# Mutating a minibinder against a Crateriforma DUF1795 protein

Target, a DUF1795 domain-containing protein from Crateriforma (possibly just one domain): MPAEFNDHGLRFMYPDNWTVAQDDGSDDAQGVTLELPNGGFLAVEWTDPALTDAQVLAQVGQAMAAEYEDLESESIENADPAAPPTMEFRFYYLDLLIQSRVVLLSSQQRRMLVQIQAEDRDFIANEQVFQAILVQLQNQD

Starting binder, 76 residues: DDEDDEDDEGLSPEERAMRRLVRLVKRMVRKGRYYLIIMVLSRLIERTDDGVVREQLEALLAYVREEKDREFGRRR

Here is the predicted structure of the unmutated complex.
């Protein structure tokens, strides 16, 4: 059964066995995180409007590379100019293969950085749900 | 990494593994790395067939989730 998130100007449906966490203690971060039961997450954060898409993604790539030694990364190039800029990362953590996908979405006057991260098995199982949420975030009223 | 060997003397292999895991979990919580360690603990719980070990892992997972919730204030 789906649940609805409707706050901070965002509206979307998500599985009701996921948990919503909102960042209320950070200096600069404002966003929402959807938590999967087994530790995966989908996090939405508004980006600094002074940075270009490339600068935002470069900062993400640098942070990920500094964090994880065996990181594999890939920028997703898409011929469709309406497709959102995307990076993908894969790394091992204690023998789990972790997949992280970072997408820049623009909705009217705001740009969002969305990070989806889960163990590979869970990422595959929830791929359609992640995409449905991204579509909803892209298509805000 | 710098604290991992000082408590290993006299322990069974299973006891050493659990102590190392507890130290790792505490370090990851201190660093704010909740989701990765939740993934690891969830997989270990799934794979174990020892009820005592499972209870210990579930307690550790509950600890991590409580620390994450305290940091994030999710009831707000």
């Amino acid at each position: 059964m789906p649940a609805e998130f409707n706050d901070h100007g965002l509206r979307f449906m998500y599985p009701d066995n996921w948990t919503v966490a909102q960042d209320d203690g950070s200096d600069d971060a404002q966003g929402v995180t959807l938590e999967l039961p087994n530790g995966g997450f989908l996090a939405v954060e508004w980006t600094d409007p002074a940075l270009t898409d490339a600068q935002v993604l470069a900062q993400v790539g640098q942070a990920m590379a500094a964090e994880y030694e065996d990181l594999e990364s890939e920028s997703i190039e898409n011929a469709d100019p309406a497709a959102p800029p995307t990076m993908e990362f894969r790394f091992y953590y204690l023998d789990l293969l972790i997949q992280s996908r970072v997408v820049l979405l623009s909705s009217q006057q705001r740009r969002m950085l969305v990070q989806i991260q889960a163990e590979d098995r869970d990422f595959i199982a929830n791929e359609q749900v992640f995409q449905a949420i991204l579509v909803q975030l892209q298509n805000q009223d | 990494d710098d604290e991992d060997d000082e408590d290993d003397e006299g322990l069974s292999p299973e006891e050493r593994a659990m102590r190392r895991l507890v130290r790792l979990v505490k370090r990851m919580v201190r660093k704010g790395r909740y989701y990765l360690i939740i993934m690891v603990l969830s997989r270990l719980i799934e794979r174990t067939d020892d009820g005592v070990v499972r209870e210990q892992l579930e307690a550790l997972l509950a600890y991590v989730r409580e620390e994450k919730d305290r940091e994030f204030g999710r009831r707000r």

The target site has a hydrophobic patch (Y68, F91, Y93, L94, L96, I98) and a glycine-rich stretch (P37 to F41), with charged E35, E67, E119, R121 and D122 nearby. The binder lays helix 2 across it, flanked by helices 1 and 3. All structures and binding effects here come from computation, not measurement.

Each variant is built on the running best, initially the starting design. Mutations always refer to the binder, and target residues are labelled as such.

## The polar rim and helix 2

The first variant pairs E46A with R65K. E46 forms a salt bridge with target R121, and R65 hydrogen-bonds to the backbone of target P37. In this model, the pair appears to leave the binder worse at binding. A46 has no steady contact and K65 only grazes target P37, so either weakened polar link could be responsible.

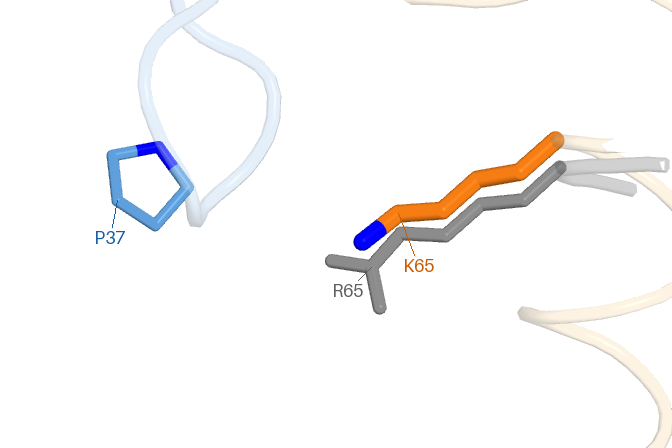
R65K beside target P37, with the old side chain gray, the new one orange and target residues blue. Only one of the repeated predictions is pictured each time, with dashes for its possible hydrogen bonds; the discussion ignores those that don't recur across predictions.

Next come I38Y, S42E and R43W. I38 rests on target G39 and S42 on target N38, while R43 lies against target L96 and pairs with target E119. The predicted binding call is a large loss. No reliable pose emerges, so the cause is uncertain, though two bulky rings and an added acid may not fit this face.

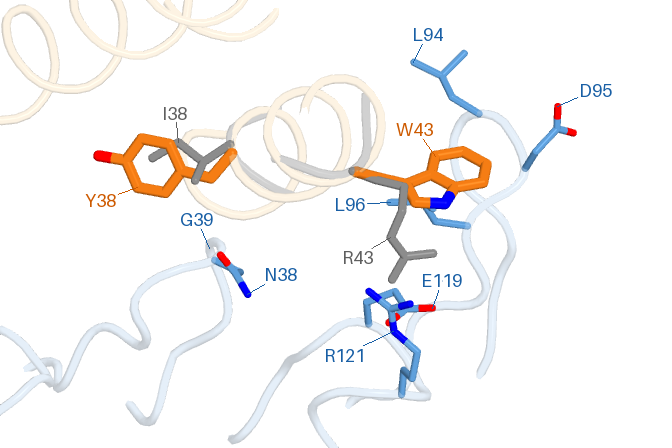
R43W and I38Y near target N38, G39, L96 and E119, with the variant laid onto the earlier pose.

## Around target Y93 and the binder's ends

D5E changes a loop residue with no steady contact, and M28E changes a helix 1 residue lying against target Y93. So here's the deal with this variant: it is predicted to bind far better, and becomes the running best. E28 keeps the packing and adds a hydrogen bond to target Y93, while V40 now reaches target L96. A carboxylate suits a tyrosine hydroxyl, and E5 still makes no steady contact, so M28E is the likelier contributor, though it isn't tested alone.

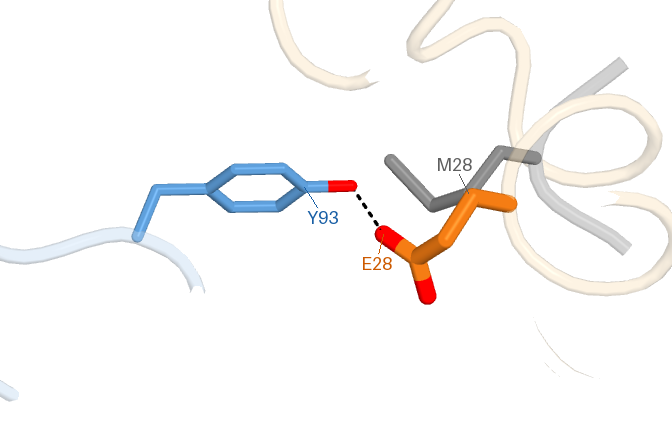
M28E beside target Y93.

Let's talk about R75F with R76K. R75 touches target D23, and R76 just brushes target G25 and S26. Predicted binding stays about the same, so neither is kept. Both new residues lack steady contacts, while R43 picks up a salt bridge to target D122. The tail probably contributes little.

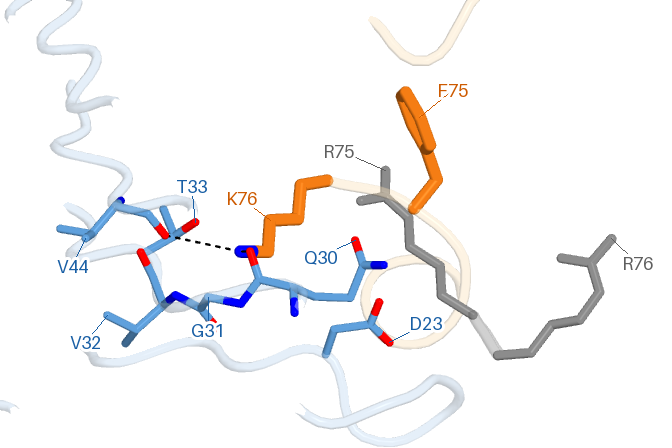
R76K and R75F near target D23, with the old binder laid onto the new pose.

E28L, V40L and R75K replace the hydrogen-bond partner of target Y93, the valine against target Y93, L94 and L96, and the arginine at target D23. Bearing these substitutions, the binder is expected to bind much less strongly. L28 packs but cannot hydrogen-bond, L40 touches only target L94, and K75 has no steady partner. L24 also loses target L94, and L36 loses target F91, suggesting that the larger leucine at 40 may lift its neighbors off the patch.

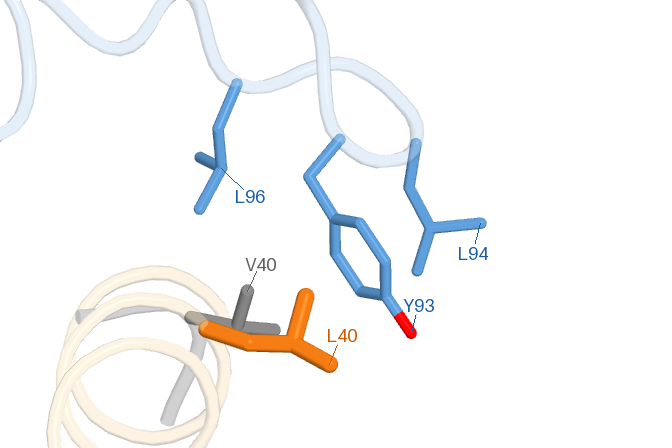
V40L beside target Y93, L94 and L96.

## Helix 2 and the loop before it

Now take L36I, I37L and E46G. L36 nestles among target Y68, F91, Y93 and I98, I37 skims target Y93 and L94, and E46 pairs with target R121. Quick pass on the prediction: these seem to hurt binding badly. I36 keeps only target F91 and Y93, L37 remains marginal, and G46 drops the salt bridge. Isoleucine branches closer to the backbone than leucine and may fit less well, while glycine can destabilize a helix.

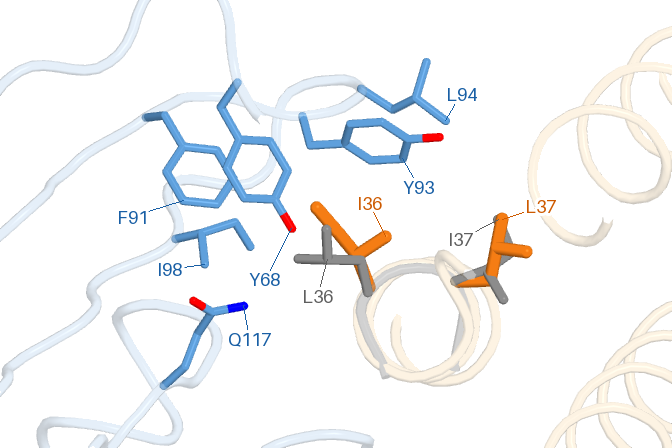
L36I and I37L among target Y68, F91, Y93, L94 and I98.

L24Y, M39K and R43F alter the contact with target L94, the methionine spanning target G39 and Q117 to E119, and the arginine paired with target E119. In this model, they appear to leave the binder far worse at binding. There is no trustworthy pose to inspect. Burying a lysine at 39 or removing the charge at 43 could each be costly.

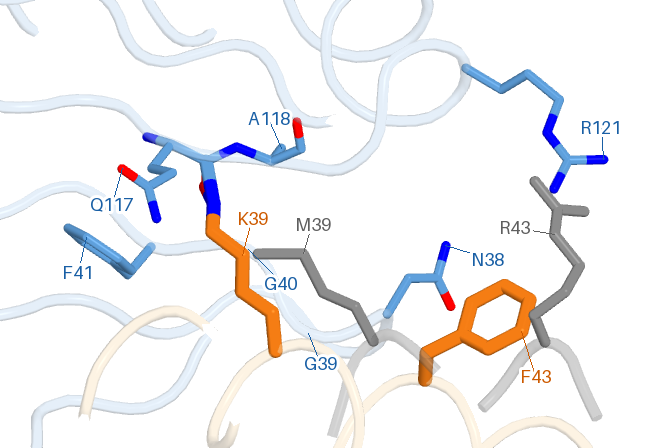
M39K and R43F near target G39, Q117, A118 and R121.

R33F, L36K and I38V come together. R33 bonds to both the side chain and backbone of target E67, L36 fills the aromatic patch, and I38 covers target G39. The computed binding call is a loss. F33 hardly reaches target E67 or Y93, while K36 and V38 keep their predecessors' partners and M39 gains target I98. Lysine's hydrocarbon stem can pack like leucine, but its charge probably sits poorly there.

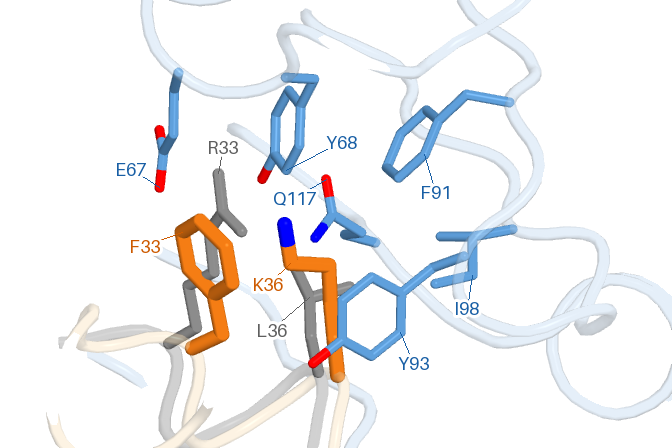
L36K and R33F near target E67, Y68, F91, Y93 and I98.

Y35S removes a ring that lies against target E35 and F41 and hydrogen-bonds to that glutamate, while R75N changes the contact with target D23. Here's the deal: this variant is predicted to bind far worse. S35 still touches target F41 and finds the backbone of target G39, but loses target E35. N75 has no steady contact. Since the tail tolerated change earlier, the missing tyrosine is the likelier cause.

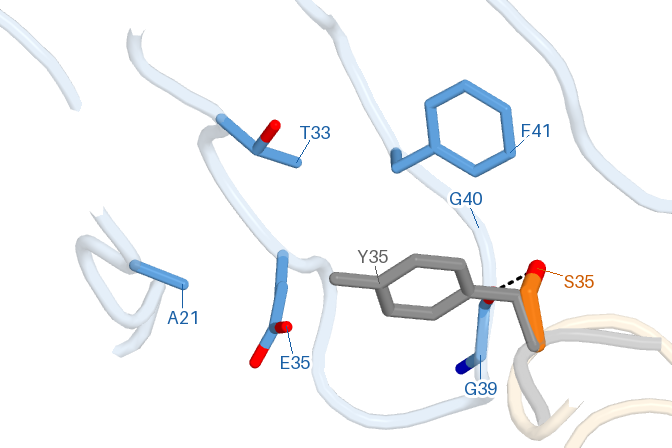
Y35S beside target E35, G39 and F41.

## The charged contacts at either end of helix 2

Let's talk about R43L with R65M, which replace the arginines bonded to target E119 and the backbone of target P37. They hurt predicted binding severely. L43 keeps only the packing against target L96, and M65 has no steady partner. Hydrophobic side chains can stand in for arginine's stem but not its charged tip, which probably matters at one or both positions.

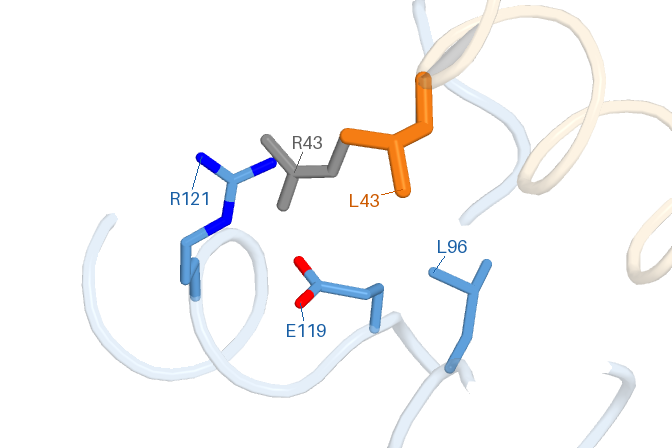
R43L beside target L96, E119 and R121.

L36S, I38V and R43M change the residues facing the aromatic patch, target G39, and target L96 and E119, respectively. Bearing them, the binder is expected to bind much less strongly. S36 touches only target Y93, V38 stays on target G39, and M43 retains target L96 without the salt bridge. M39 gains target I98, but that apparently cannot offset an underfilled patch and a lost charge.

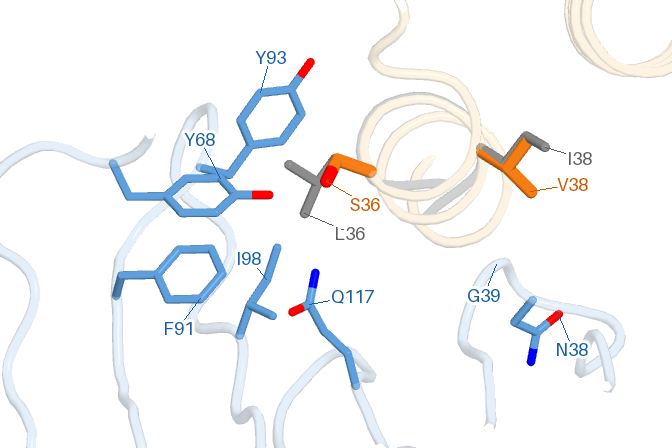
L36S and I38V near target G39, Y68, F91, Y93 and I98.

R33M and R43K replace the arginines paired with target E67 and E119. Quick pass: the pair seems binding-neutral in the model, and isn't kept. M33 rests on target E67 and K43 on target L96, with neither salt bridge surviving. The pose shifts, so L24 and E28 leave target L94 and Y93, while E14 finds target Q55 and A17 meets target D48 and L51. Those new contacts may compensate, so this doesn't show that the arginines are dispensable in the original pose.

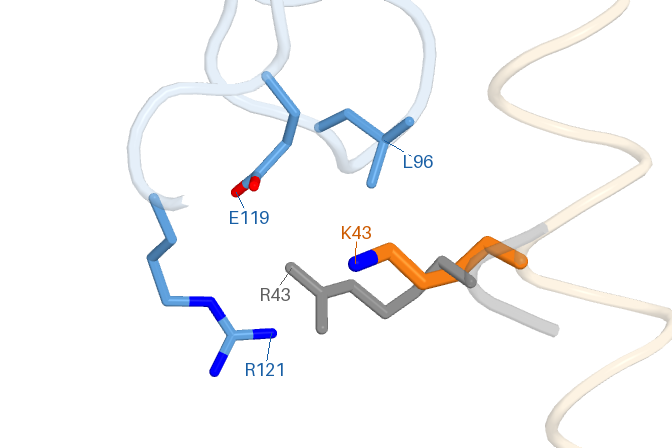
R43K beside target L96, E119 and R121.

Next are L21F, I37L and R47E. Neither L21 nor R47 has a steady contact, and I37 only skims target Y93 and L94. In this model, the trio appears to leave the binder better at binding, and it becomes the running best. L37 settles against target Y93, and E47 takes over the salt bridge to target R121 from E46. R43 adds target D122 and I38 adds target N38, while F21 stays off the interface. Closer packing and an acid facing a target arginine are both plausible contributors.

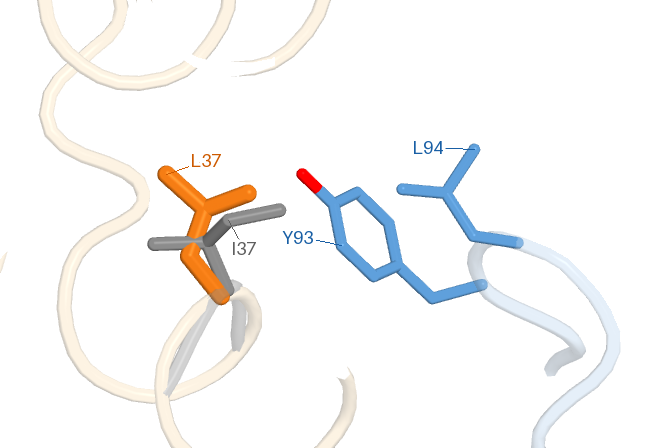
I37L beside target Y93 and L94.

## The aromatic patch and its borders

L36I, L37N and R65Q change the leucine in the aromatic patch, the leucine on target Y93, and the arginine bonded to target P37. The predicted binding call is a loss. I36 keeps its partners this time, and N37 even hydrogen-bonds to target Y93, but Q65 has no steady contact. R33, I38 and M39 lose touch with target Y93, N38 and E119, respectively. The new hydrogen bond apparently doesn't repay the looser fit and the missing backbone bond.

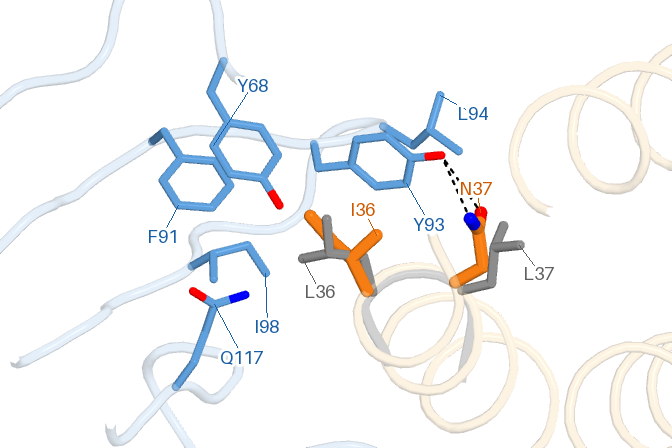
L36I and L37N near target Y68, F91, Y93, L94 and I98.

R33K changes a residue that now pairs with target E67 and lies against target Y93. It comes with G73R, at a position without steady contacts. So here's the deal: predicted binding is about the same, and the running best stands. K33 keeps the salt bridge but not the tyrosine contact, R73 finds no partner, and M39 loses target E119. Lysine seems an adequate partner for this glutamate.

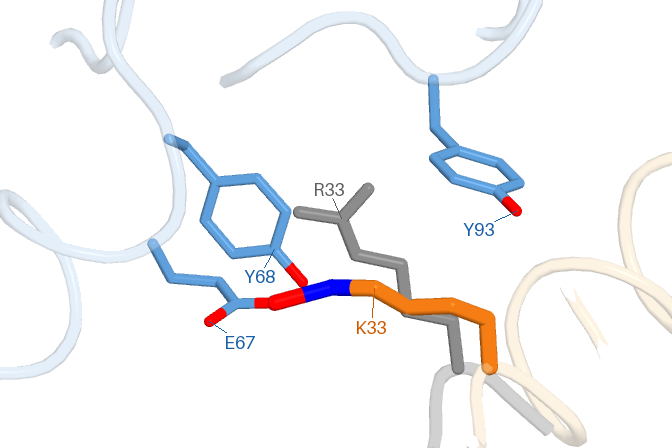
R33K beside target E67, Y68 and Y93.

Let's talk about L24M, R33I and I38L. The old residues touch target L94, target E67 and Y93, and target N38 and G39, respectively. These mutations hurt modelled binding badly. M24 moves to target E45, I33 touches target E67 without charge pairing, and L38 hardly reaches its partners. The pose shifts, E28 leaves target Y93, and R43 loses target D122. E14 and A17 make the same new contacts as in the R33M/R43K variant, so the shift alone doesn't explain the drop. Weaker packing at 38 may contribute.

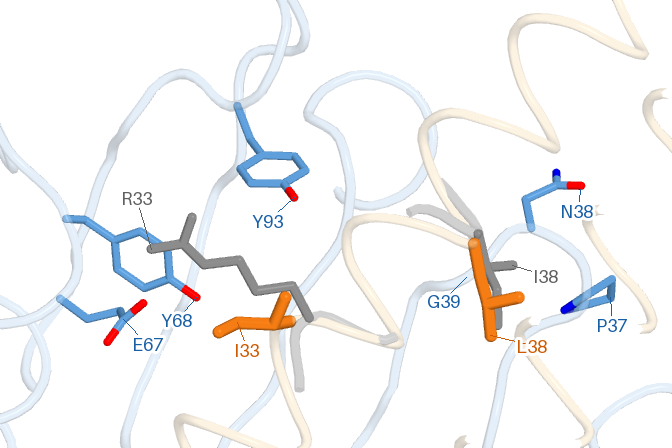
R33I and I38L near target N38, G39, E67 and Y93.

V40A, R43M and E47W replace the valine on target Y93, L94 and L96, the arginine bridging target E119 and D122, and the glutamate paired with target R121. Bearing these substitutions, the binder is predicted to bind much less strongly. No dependable pose results, but dismantling the salt-bridge network while shrinking a packing residue is a plausible cause.

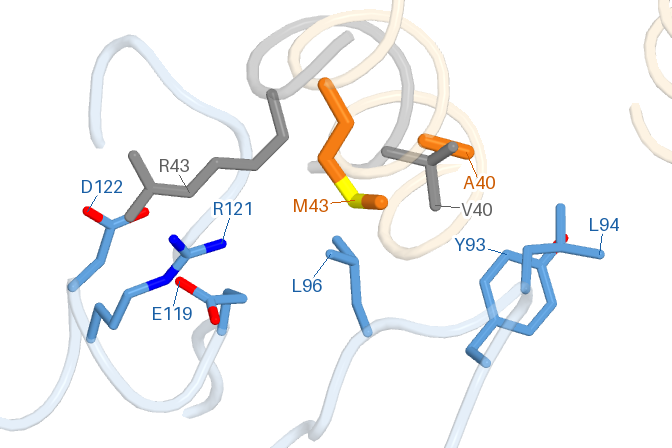
R43M and V40A near target Y93, L94, L96, E119, R121 and D122, with the variant laid onto the earlier pose.

## The whole interface

The best design overall carries D5E, L21F, M28E, I37L and R47E: DDEDEEDDEGLSPEERAMRRFVRLVKREVRKGRYYLLIMVLSRLIEETDDGVVREQLEALLAYVREEKDREFGRRR

It is predicted to bind far better than the start, with a confidently modelled interface.

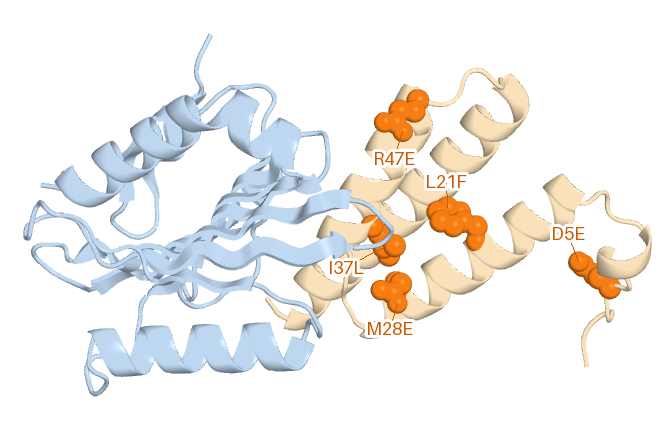
The final complex, with the target pale blue, the binder pale orange and side chains that differ from the start as orange spheres.

No mutation is tested alone, so each positional preference is an inference. The predictions favor a closely fitted hydrophobic face on binder helix 2: leucine at 36 in the aromatic patch, leucine at 37 against target Y93, and valine at 40 against target Y93, L94 and L96. Beside these, they favor I38 and M39 over target G39, and tyrosine at 35 to cover target F41 and hydrogen-bond to target E35.

Around that core, they favor glutamate at binder position 28 for the hydroxyl of target Y93, arginine or lysine at 33 for target E67, and arginine at 65 for the backbone of target P37. Arginine at 43 suits target E119 and D122, with an acid at 47 facing target R121.

The modelled losses argue against uncharged residues at binder position 43, stripping the ring from 35, resizing 40, and putting polar or differently branched side chains at 36. The binder's tail appears to have the most freedom.